The starting design was an antibody Fv whose heavy chain (HC) and light chain (LC) loops sat against a mostly helical face of a DUF721 domain-containing protein from Bacteroidota. Nothing was assayed: all structures and effects on binding were computed predictions.

Target: MRRSETQSLGSVIKEYLKESRMDGKLAEVEAINSWETIIGKTIARATTNIYIKNSVLYVHLRSSIVRNELFMMRHQIVDAMNNHVGRKVIREIVLR

Starting design: VH: EVQLVQSGAEVKKPGESLKISCKGSGYSFTSYLLGWVRQMPGKGLEWMGIINPYNSDTRYSPSFQGQVTISADKSITTAYLQWSSLKASDTAMYYCARVDVFRFQPFDHWGQGTLVTVSS VL: DIVMTQTPLSSPVTLGQPASISCRSSQSLEFLEDISLLYWLQQRPGQPPRLLIYEASNRFSGVPDRFSGSGAGTDFTLKISRVEAEDVGVYYCMQYNELPVTFGGGTKVEIK

Computed backbone of the complex, before any changes:
Amino acid sequence: MRRSETQSLGSVIKEYLKESRMDGKLAEVEAINSWETIIGKTIARATTNIYIKNSVLYVHLRSSIVRNELFMMRHQIVDAMNNHVGRKVIREIVLR
Amino acid sequence: EVQLVQSGAEVKKPGESLKISCKGSGYSFTSYLLGWVRQMPGKGLEWMGIINPYNSDTRYSPSFQGQVTISADKSITTAYLQWSSLKASDTAMYYCARVDVFRFQPFDHWGQGTLVTVSS
Amino acid sequence: DIVMTQTPLSSPVTLGQPASISCRSSQSLEFLEDISLLYWLQQRPGQPPRLLIYEASNRFSGVPDRFSGSGAGTDFTLKISRVEAEDVGVYYCMQYNELPVTFGGGTKVEIK
């Protein structure tokens, strides 16, 4: 539906901010759900827990070689996840 | 098309320095690790180390730690293998190879190799 | 370090006949219950190695279906169902289950 051309800038901004707060929570869920897409099935199967706290992605892994490889790639993972979602959701990844 | 193009063959004397290169094209250079593998004449393969070209983080085989330097310049999509003082025992073929971490396909593409000959 | 042992060292084969190459690791390469981090490389004469098989049994892109890998844990096999002239070369197994990466000593396949 086409919006009115005379809609106030203030009301458009308020509507956007509401959607952005809802989208912020959805963005974190989307980021976590993208893990397998970004990392591939093999590494996803070695993941025992994954969550976001304070814009930090925490990933628990049951393989030391996987932790080492992902640590080497940590910046690329952050970039890939944020790009997948289309906004900055995480700033850092912690591998355990 | 993924390509890894290495610098040409080298003939050197013991004690000389050398830096050989591996230029990647046809893929996002900083999205993959890059490894170096040595093959001495008539022998098998030996892993030397890997580098993340994004931030130059490296891992060396214990056999090569302190013997060579692995580096990368992501602005020209090129990785390097470097000796400060060559020995005759460094005579070998040197390959670079790409590591696809996320698909767990190490060494999925290889350079053509650089023959290094060190003789007095 | 994981030691990789290949047999035989040389496998002369008649064209069109099968070849079988064995690889044994000094410790389990099991990553997950159905995935072993064992890889096969082919090096034709005068060429760089190329990836043939990843995770013990999966053919890499562009690898003919006459190549197959099998095995788990510590014992792995590469088979060529019908050897062709272009299959001449040295075959290496490789583990990527822990650093340092280690290779088998190689098996030379040649036409007799």
């Amino acid at each position: 539906m086409r919006r009115s051309e005379t809609q106030s800038l203030g009301s458009v901004i308020k509507e956007y901010l509401k959607e952005s707060r809802m989208d912020g929570k959805l963005a974190e869920v989307e980021a976590i759900n993208s893990w397998e897409t970004i990392i591939g099935k093999t590494i996803a199967r070695a993941t025992t827990n994954i969550y976001i706290k304070n814009s930090v992605l925490y990933v628990h892994l049951r393989s030391s070689i996987v932790r080492n490889e992902l640590f080497m790639m940590r910046h690329q993972i952050v970039d890939a996840m944020n790009n997948h979602v289309g906004r900055k959701v995480i700033r850092e990844i912690v591998l355990r | 098309e993924v390509q890894l193009v290495q610098s040409g063959a080298e003939v050197k004397k013991p004690g000389e320095s050398l830096k050989i290169s591996c230029k990647g094209s046809g893929y996002s250079f900083t999205s993959y690790l890059l490894g170096w593998v040595r093959q001495m004449p008539g022998k098998g393969l030996e892993w030397m180390g890997i580098i993340n070209p994004y931030n130059s983080d490296t891992r060396y085989s214990p056999s090569f730690q302190g013997q060579v330097t692995i580096s990368a310049d992501k602005s020209i999509t090129t990785a390097y293998l470097q000796w400060s003082s060559l020995k005759a025992s460094d005579t070998a073929m040197y390959y670079c190879a790409r590591v696809d971490v996320f698909r767990f396909q190490p060494f999925d593409h290889w350079g053509q190799g650089t023959l290094v000959t060190v003789s007095s | 370090d994981i030691v990789m042992t290949q047999t035989p060292l040389s496998s002369p084969v008649t064209l069109g006949q099968p070849a079988s190459i064995s690889c044994r690791s000094s410790q389990s390469l099991e990553f997950l219950e159905d995935i072993s981090l064992l890889y096969w490389l082919q090096q034709r004469p005068g060429q760089p190695p190329r990836l043939l098989i990843y995770e013990a049994s999966n053919r890499f892109s562009g690898v003919p279906d006459r190549f197959s890998g099998s095995g788990a844990g510590t014992d792995f096999t590469l088979k060529i169902s019908r050897v062709e002239a272009e299959d001449v070369g040295v075959y290496y197994c490789m583990q990527y289950n822990e650093l340092p990466v280690t290779f088998g000593g190689g098996t030379k396949v040649e036409i007799k």

Numbering is sequential along each chain rather than by an antibody scheme. Binder residues carry HC or LC, and unprefixed residues belong to the target. HC F102 lay against I38, I39, M73 and I77, and HC F104 against T42, I43 and V66, while HC L33 and HC I50 covered M72. LC Y96 hydrogen-bonded to E69, and LC D34 formed a salt bridge with R45.

The HC S31F/F102M variant lost predicted affinity. HC S31 had only grazed M73, whereas HC F102 had occupied a hydrophobic patch that a flexible methionine might fill less well. The variant could not be placed reliably on the target, so this explanation remained a guess.

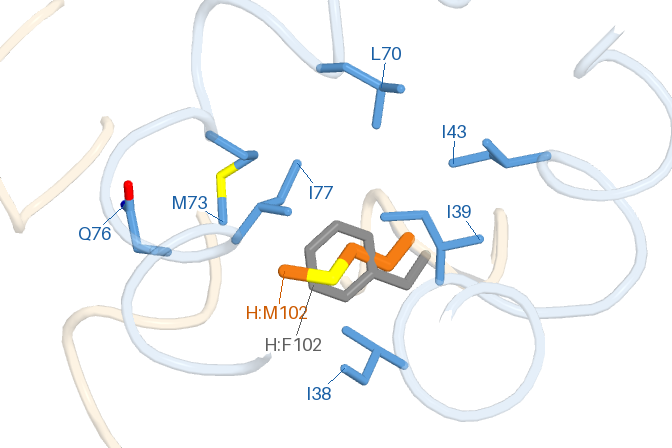
HC F102M near I38, I39, M73 and I77, with the old side chain gray, the new one orange and target residues blue. Throughout, dashed lines are the polar contacts of just the one model drawn; only those that persist from model to model count as bonds in the text.

Modelled with the target, HC Y54F/LC N97Q was seemingly a weaker binder. It removed the hydroxyl through which HC Y54 bonded to D79 and lengthened an amide that had scarcely reached I65. No trustworthy model of the complex emerged to show which mattered.

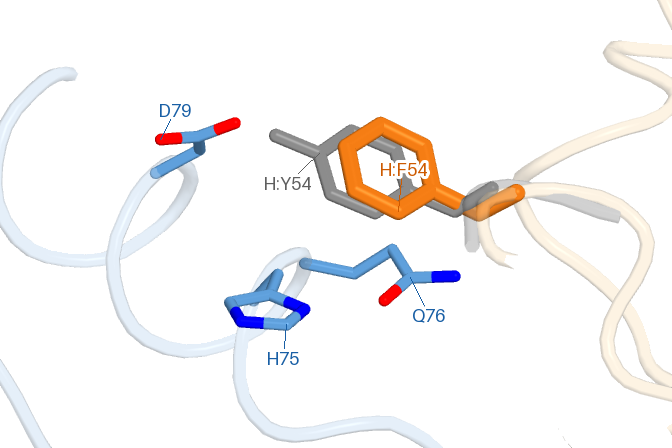
HC Y54F beside target H75, Q76 and D79.

Relative to the incumbent, still the starting design, HC L33T/LC Y96F was predicted to disfavor complex formation. Threonine offers less nonpolar surface than the leucine that had lain on M72 and M73, and phenylalanine cannot keep the tyrosine's hydrogen bond to E69. Either loss could have hurt, but the variant's binding geometry was uncertain.

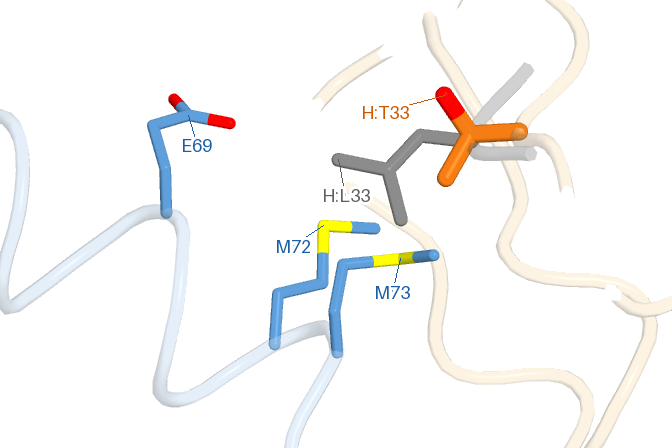
HC L33T with target E69, M72 and M73.

The binder bearing LC F31L far outperformed the incumbent in the predictions. The phenylalanine had pressed against T42, A46, S63 and V66; leucine only brushed these and R62, while HC F104 gained packing against I65 and E69. The rigid ring may have crowded this edge of the site, and a smaller hydrophobic group may have let the Fv settle better. This variant became the incumbent.

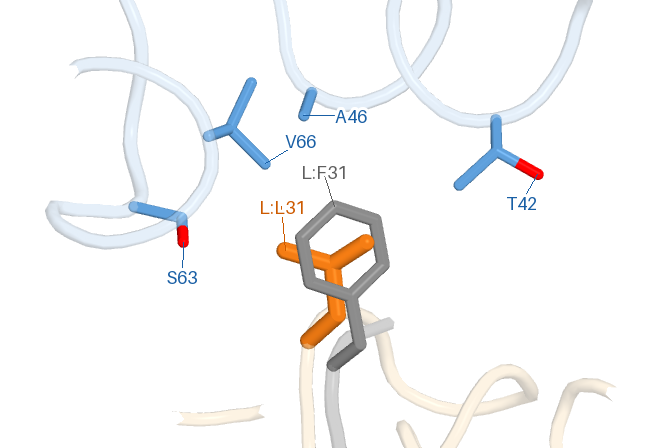
LC F31L among target T42, A46, S63 and V66.

The LC L37F/L99Y variant gained predicted affinity. LC L37 had hardly reached I65, but phenylalanine lay against T42, I65 and V66. LC Y99 kept the contact with I65, added N68 and hydrogen-bonded to E69. LC Y96 also gained I65, though HC R59 left M72. The larger rings plausibly filled spare room around I65, and both were carried forward, their separate contributions unknown.

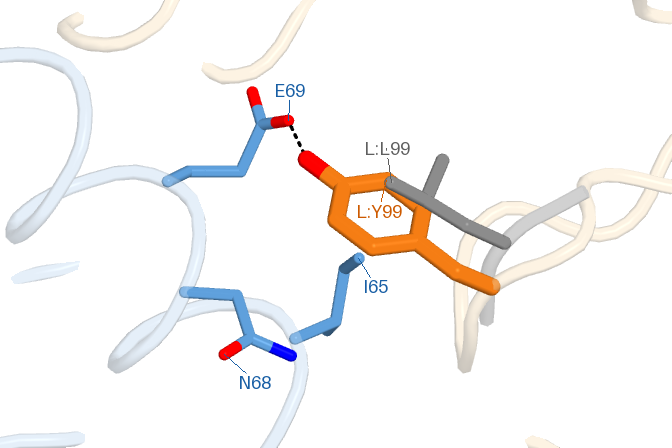
LC L99Y with target I65, N68 and E69.

In the modelled complex, HC Y54L/LC F37K appeared to bind more weakly. Leucine preserved the tyrosine's contacts with H75 and Q76. Lysine exchanged the ring's packing for a salt bridge with E69, and HC F104 came away from I65, V66 and E69. The new charge pair probably did not repay the lost nonpolar contact.

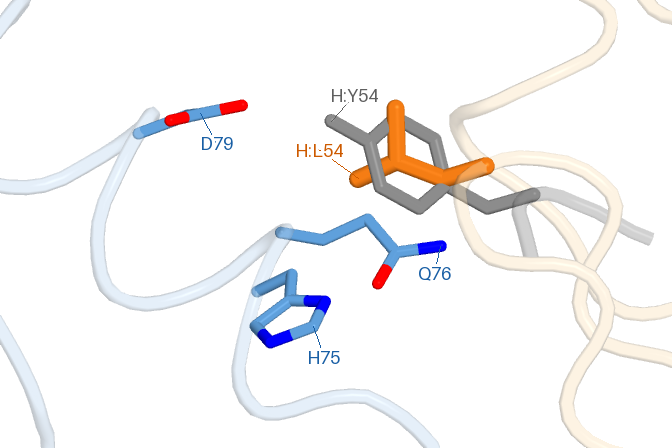
HC Y54L near target H75, Q76 and D79.

Against the incumbent, HC L33V/LC L31H was computed to disfavor binding strongly. The shorter valine kept M73 but lost M72, and histidine rested on S63 instead of A46 and R62. Poorer coverage of the methionines, the return of a ring at LC position 31, or both could have been responsible.

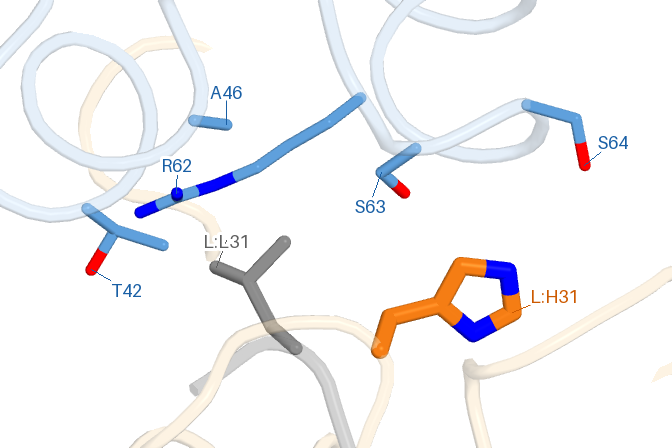
LC L31H among target T42, A46, R62 and S63.

The binder with HC S31F/LC D34E fell short of the incumbent in predicted binding. Phenylalanine found a contact with Q76 where serine had only skimmed M73, but glutamate failed to keep the aspartate's salt bridge with R45. That pairing apparently depended on side-chain length as well as charge.

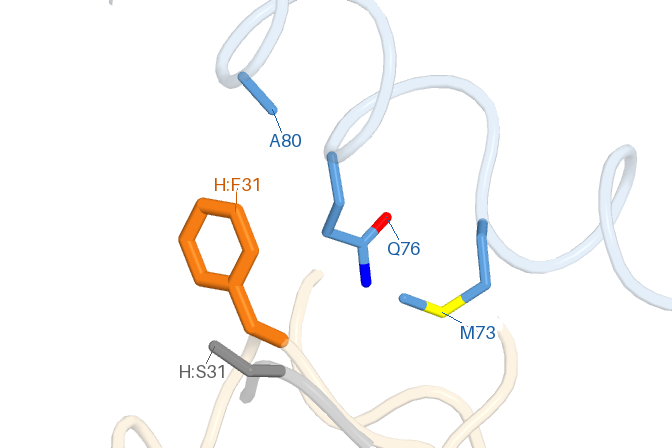
HC S31F beside target M73, Q76 and A80.

The HC I50F/V101N variant suffered a large loss of predicted affinity. Although bigger than isoleucine, phenylalanine nearly lost touch with M72. Asparagine kept the valine's contact with M73 and replaced packing on E69 with a hydrogen bond, while a salt bridge from HC D57 to R74 disappeared. A poorly fitting ring and the cost of burying an amide were both plausible causes.

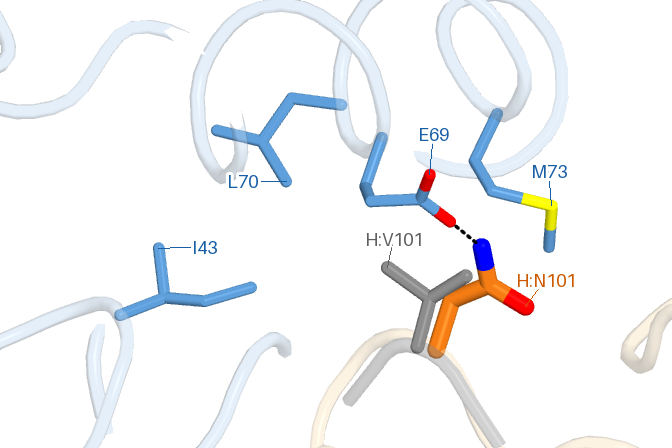
HC V101N with target I43, E69, L70 and M73.

Modelled on the target, LC L32D seemed no different as a binder and was not retained. Leucine had lain along R45 and R62, and aspartate formed salt bridges with both. Charged groups must shed water to pair, so the bridges may only have offset the packing they replaced.

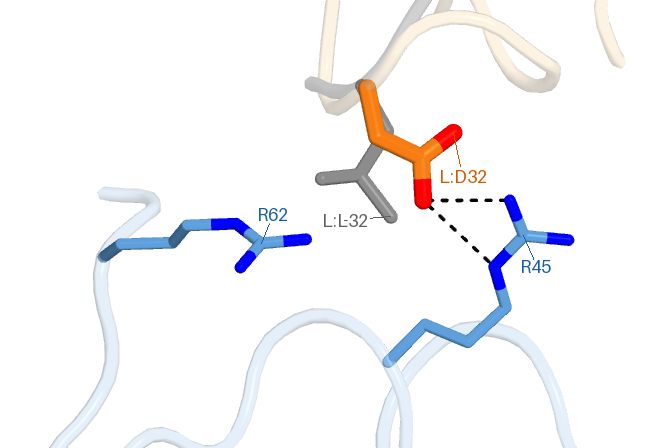
LC L32D beside target R45 and R62.

Compared with the incumbent, HC D57E/V101I was predicted to make complex formation much less favorable. Glutamate kept the salt bridge to R74, and isoleucine added L70 to the valine's contacts with E69 and M73. These contacts did not explain the drop, although either position might have had little room for an extra carbon.

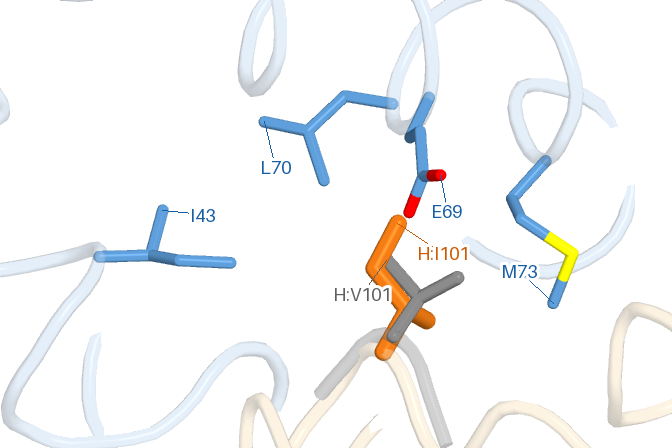
HC V101I among target I43, E69, L70 and M73.

The binder bearing HC Y54E performed about like the incumbent in the predictions and was set aside. Glutamate kept Q76 but lost H75. Elsewhere, HC R59 gained contacts with N68 and M72 as HC F104 lost I65 and E69. An aromatic ring thus seemed dispensable at HC position 54.

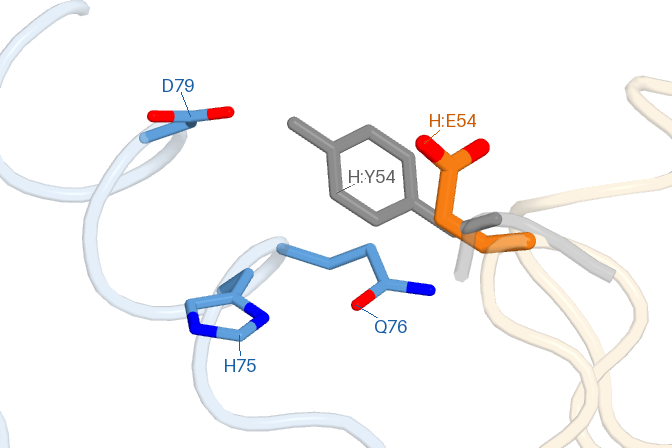
HC Y54E with target H75, Q76 and D79.

The HC L33I/LC Y99Q variant roughly kept its predicted affinity, leaving the incumbent in place. Isoleucine covered M72 and M73 as leucine had. Glutamine gave up the tyrosine's packing on I65 and N68 but still hydrogen-bonded to E69. Preserving that bond and the methionine contacts may have been enough.

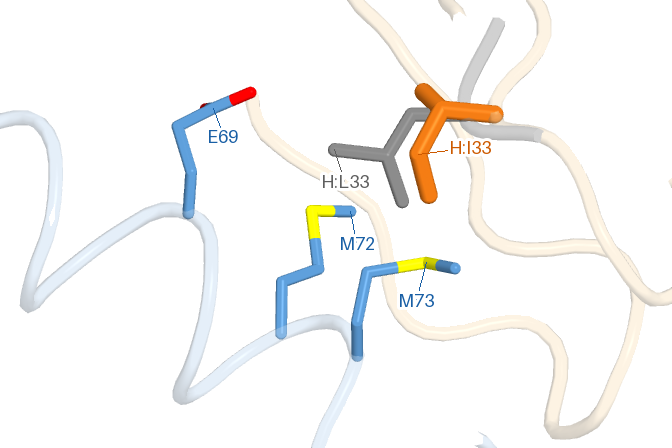
HC L33I near target E69, M72 and M73.

As modelled, HC L33W was a far weaker binder. Tryptophan retained M72 and M73 and reached E69, but LC Y99 lost its hydrogen bond to E69, and HC Y54 traded packing on H75 for a bond to D79. The bulky indole probably disturbed its neighbors more than its added contact was worth.

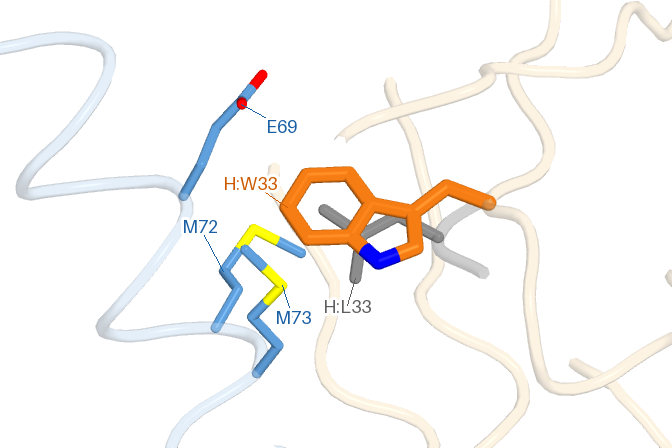
HC L33W beside target E69, M72 and M73.

Relative to the incumbent, HC F104Y was expected to disfavor binding. Tyrosine stayed on T42, I43 and V66 but lost the phenylalanine's contacts with I65 and E69. HC Y54E had shed the same contacts without penalty, so the likelier cost was fitting a hydroxyl into largely nonpolar surroundings.

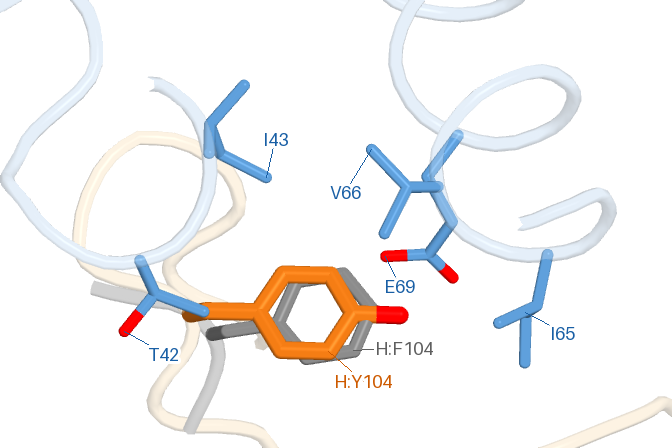
HC F104Y among target T42, I43, I65, V66 and E69.

The binder carrying LC L31S/E55H underperformed the incumbent in computed binding. Serine lost the leucine's packing on A46 and R62, making only glancing contact with R62, S63 and I65. Histidine stayed against T42 without the glutamate's hydrogen bond. Serine may have been too small, but the missing bond could equally have mattered.

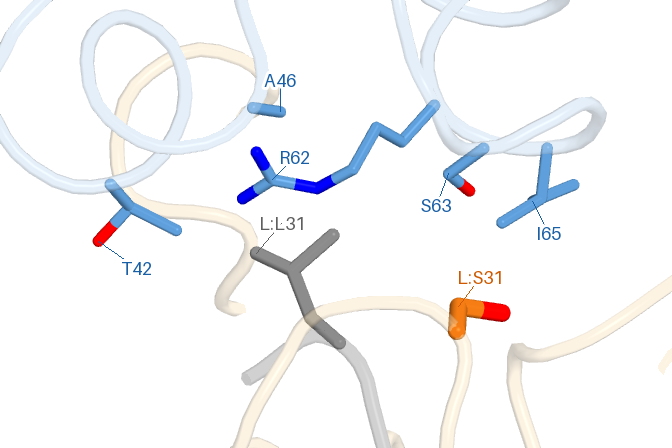
LC L31S with target A46, R62, S63 and I65.

The HC N52S/LC L32D variant gained predicted affinity and became the incumbent. Serine kept the asparagine's hydrogen bond to the M72 backbone and dropped the one to Q76, while aspartate again bridged R45 and R62. HC R59 engaged N68 and M72, and HC L33 reached E69, although HC F104 lost I65 and E69. Since LC L32D alone had been neutral, the gain presumably came from the smaller serine or from the combination.

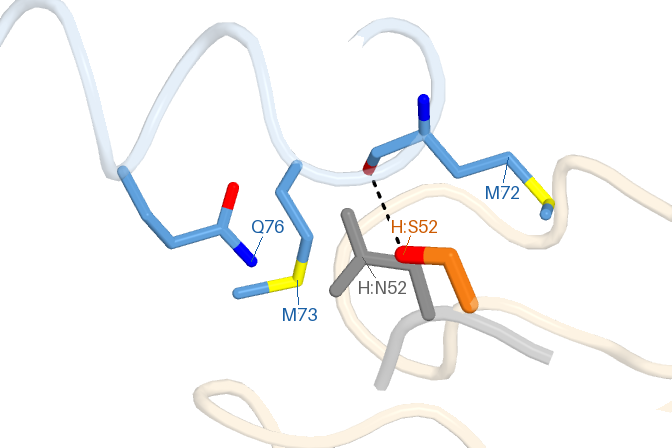
HC N52S near target M72, M73 and Q76.

Modelled in complex, LC N97E seemed to bind about as well as the incumbent and was not adopted. Asparagine had only grazed S63, S64 and I65, whereas glutamate hydrogen-bonded to S64 and I65. Both bonds used its backbone, which suggested that the new charge itself contributed little.

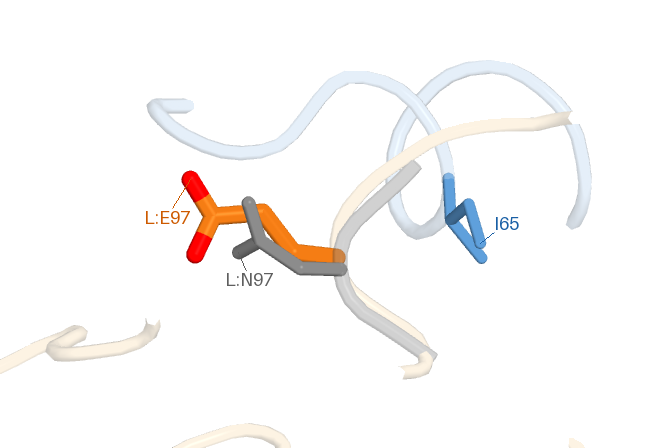
LC N97E beside target I65.

The best design overall combined HC N52S with LC F31L/L32D/L37F/L99Y. It had a confidently modelled interface and was predicted to bind far better than the start.

Final design: VH: EVQLVQSGAEVKKPGESLKISCKGSGYSFTSYLLGWVRQMPGKGLEWMGIISPYNSDTRYSPSFQGQVTISADKSITTAYLQWSSLKASDTAMYYCARVDVFRFQPFDHWGQGTLVTVSS VL: DIVMTQTPLSSPVTLGQPASISCRSSQSLELDEDISFLYWLQQRPGQPPRLLIYEASNRFSGVPDRFSGSGAGTDFTLKISRVEAEDVGVYYCMQYNEYPVTFGGGTKVEIK

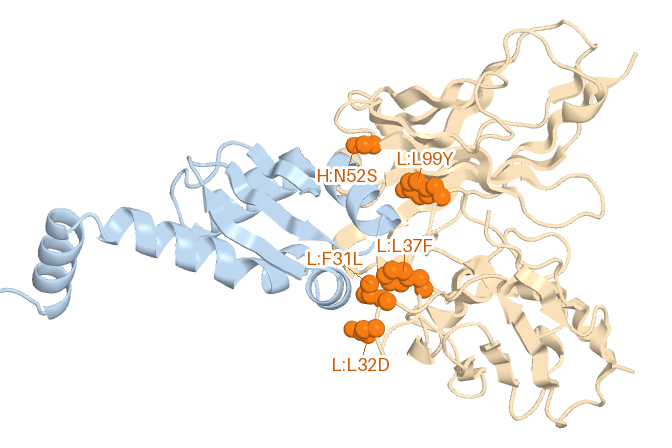
The whole final complex, with the target pale blue, the binder pale orange and side chains that differ from the start as orange spheres.

On the heavy chain, the predictions favored closely sized hydrophobic groups: leucine or isoleucine at HC position 33 over M72 and M73, HC I50 and HC V101 alongside, HC F102 on I39, M73 and I77, and HC F104 on T42 and V66. The best design also had a small hydrogen-bonding residue at HC position 52 and paired HC D57 with R74. On the light chain, the predictions favored leucine at LC position 31, an aromatic ring at LC position 37, hydrogen-bond donors to E69 at LC positions 96 and 99, and acids at LC D34 and LC E55 facing R45 and T42. LC position 32 accepted leucine or aspartate.

The clearest things to avoid, each seen in a single mutation, were tryptophan at HC position 33, tyrosine at HC position 104 and phenylalanine at LC position 31. Paired mutations argued less directly against shortening HC L33, enlarging HC V101 or making it polar, and putting a charge at LC position 37. Across the site, the predictions favored side chains that fitted alongside their neighbors over those that simply added a contact.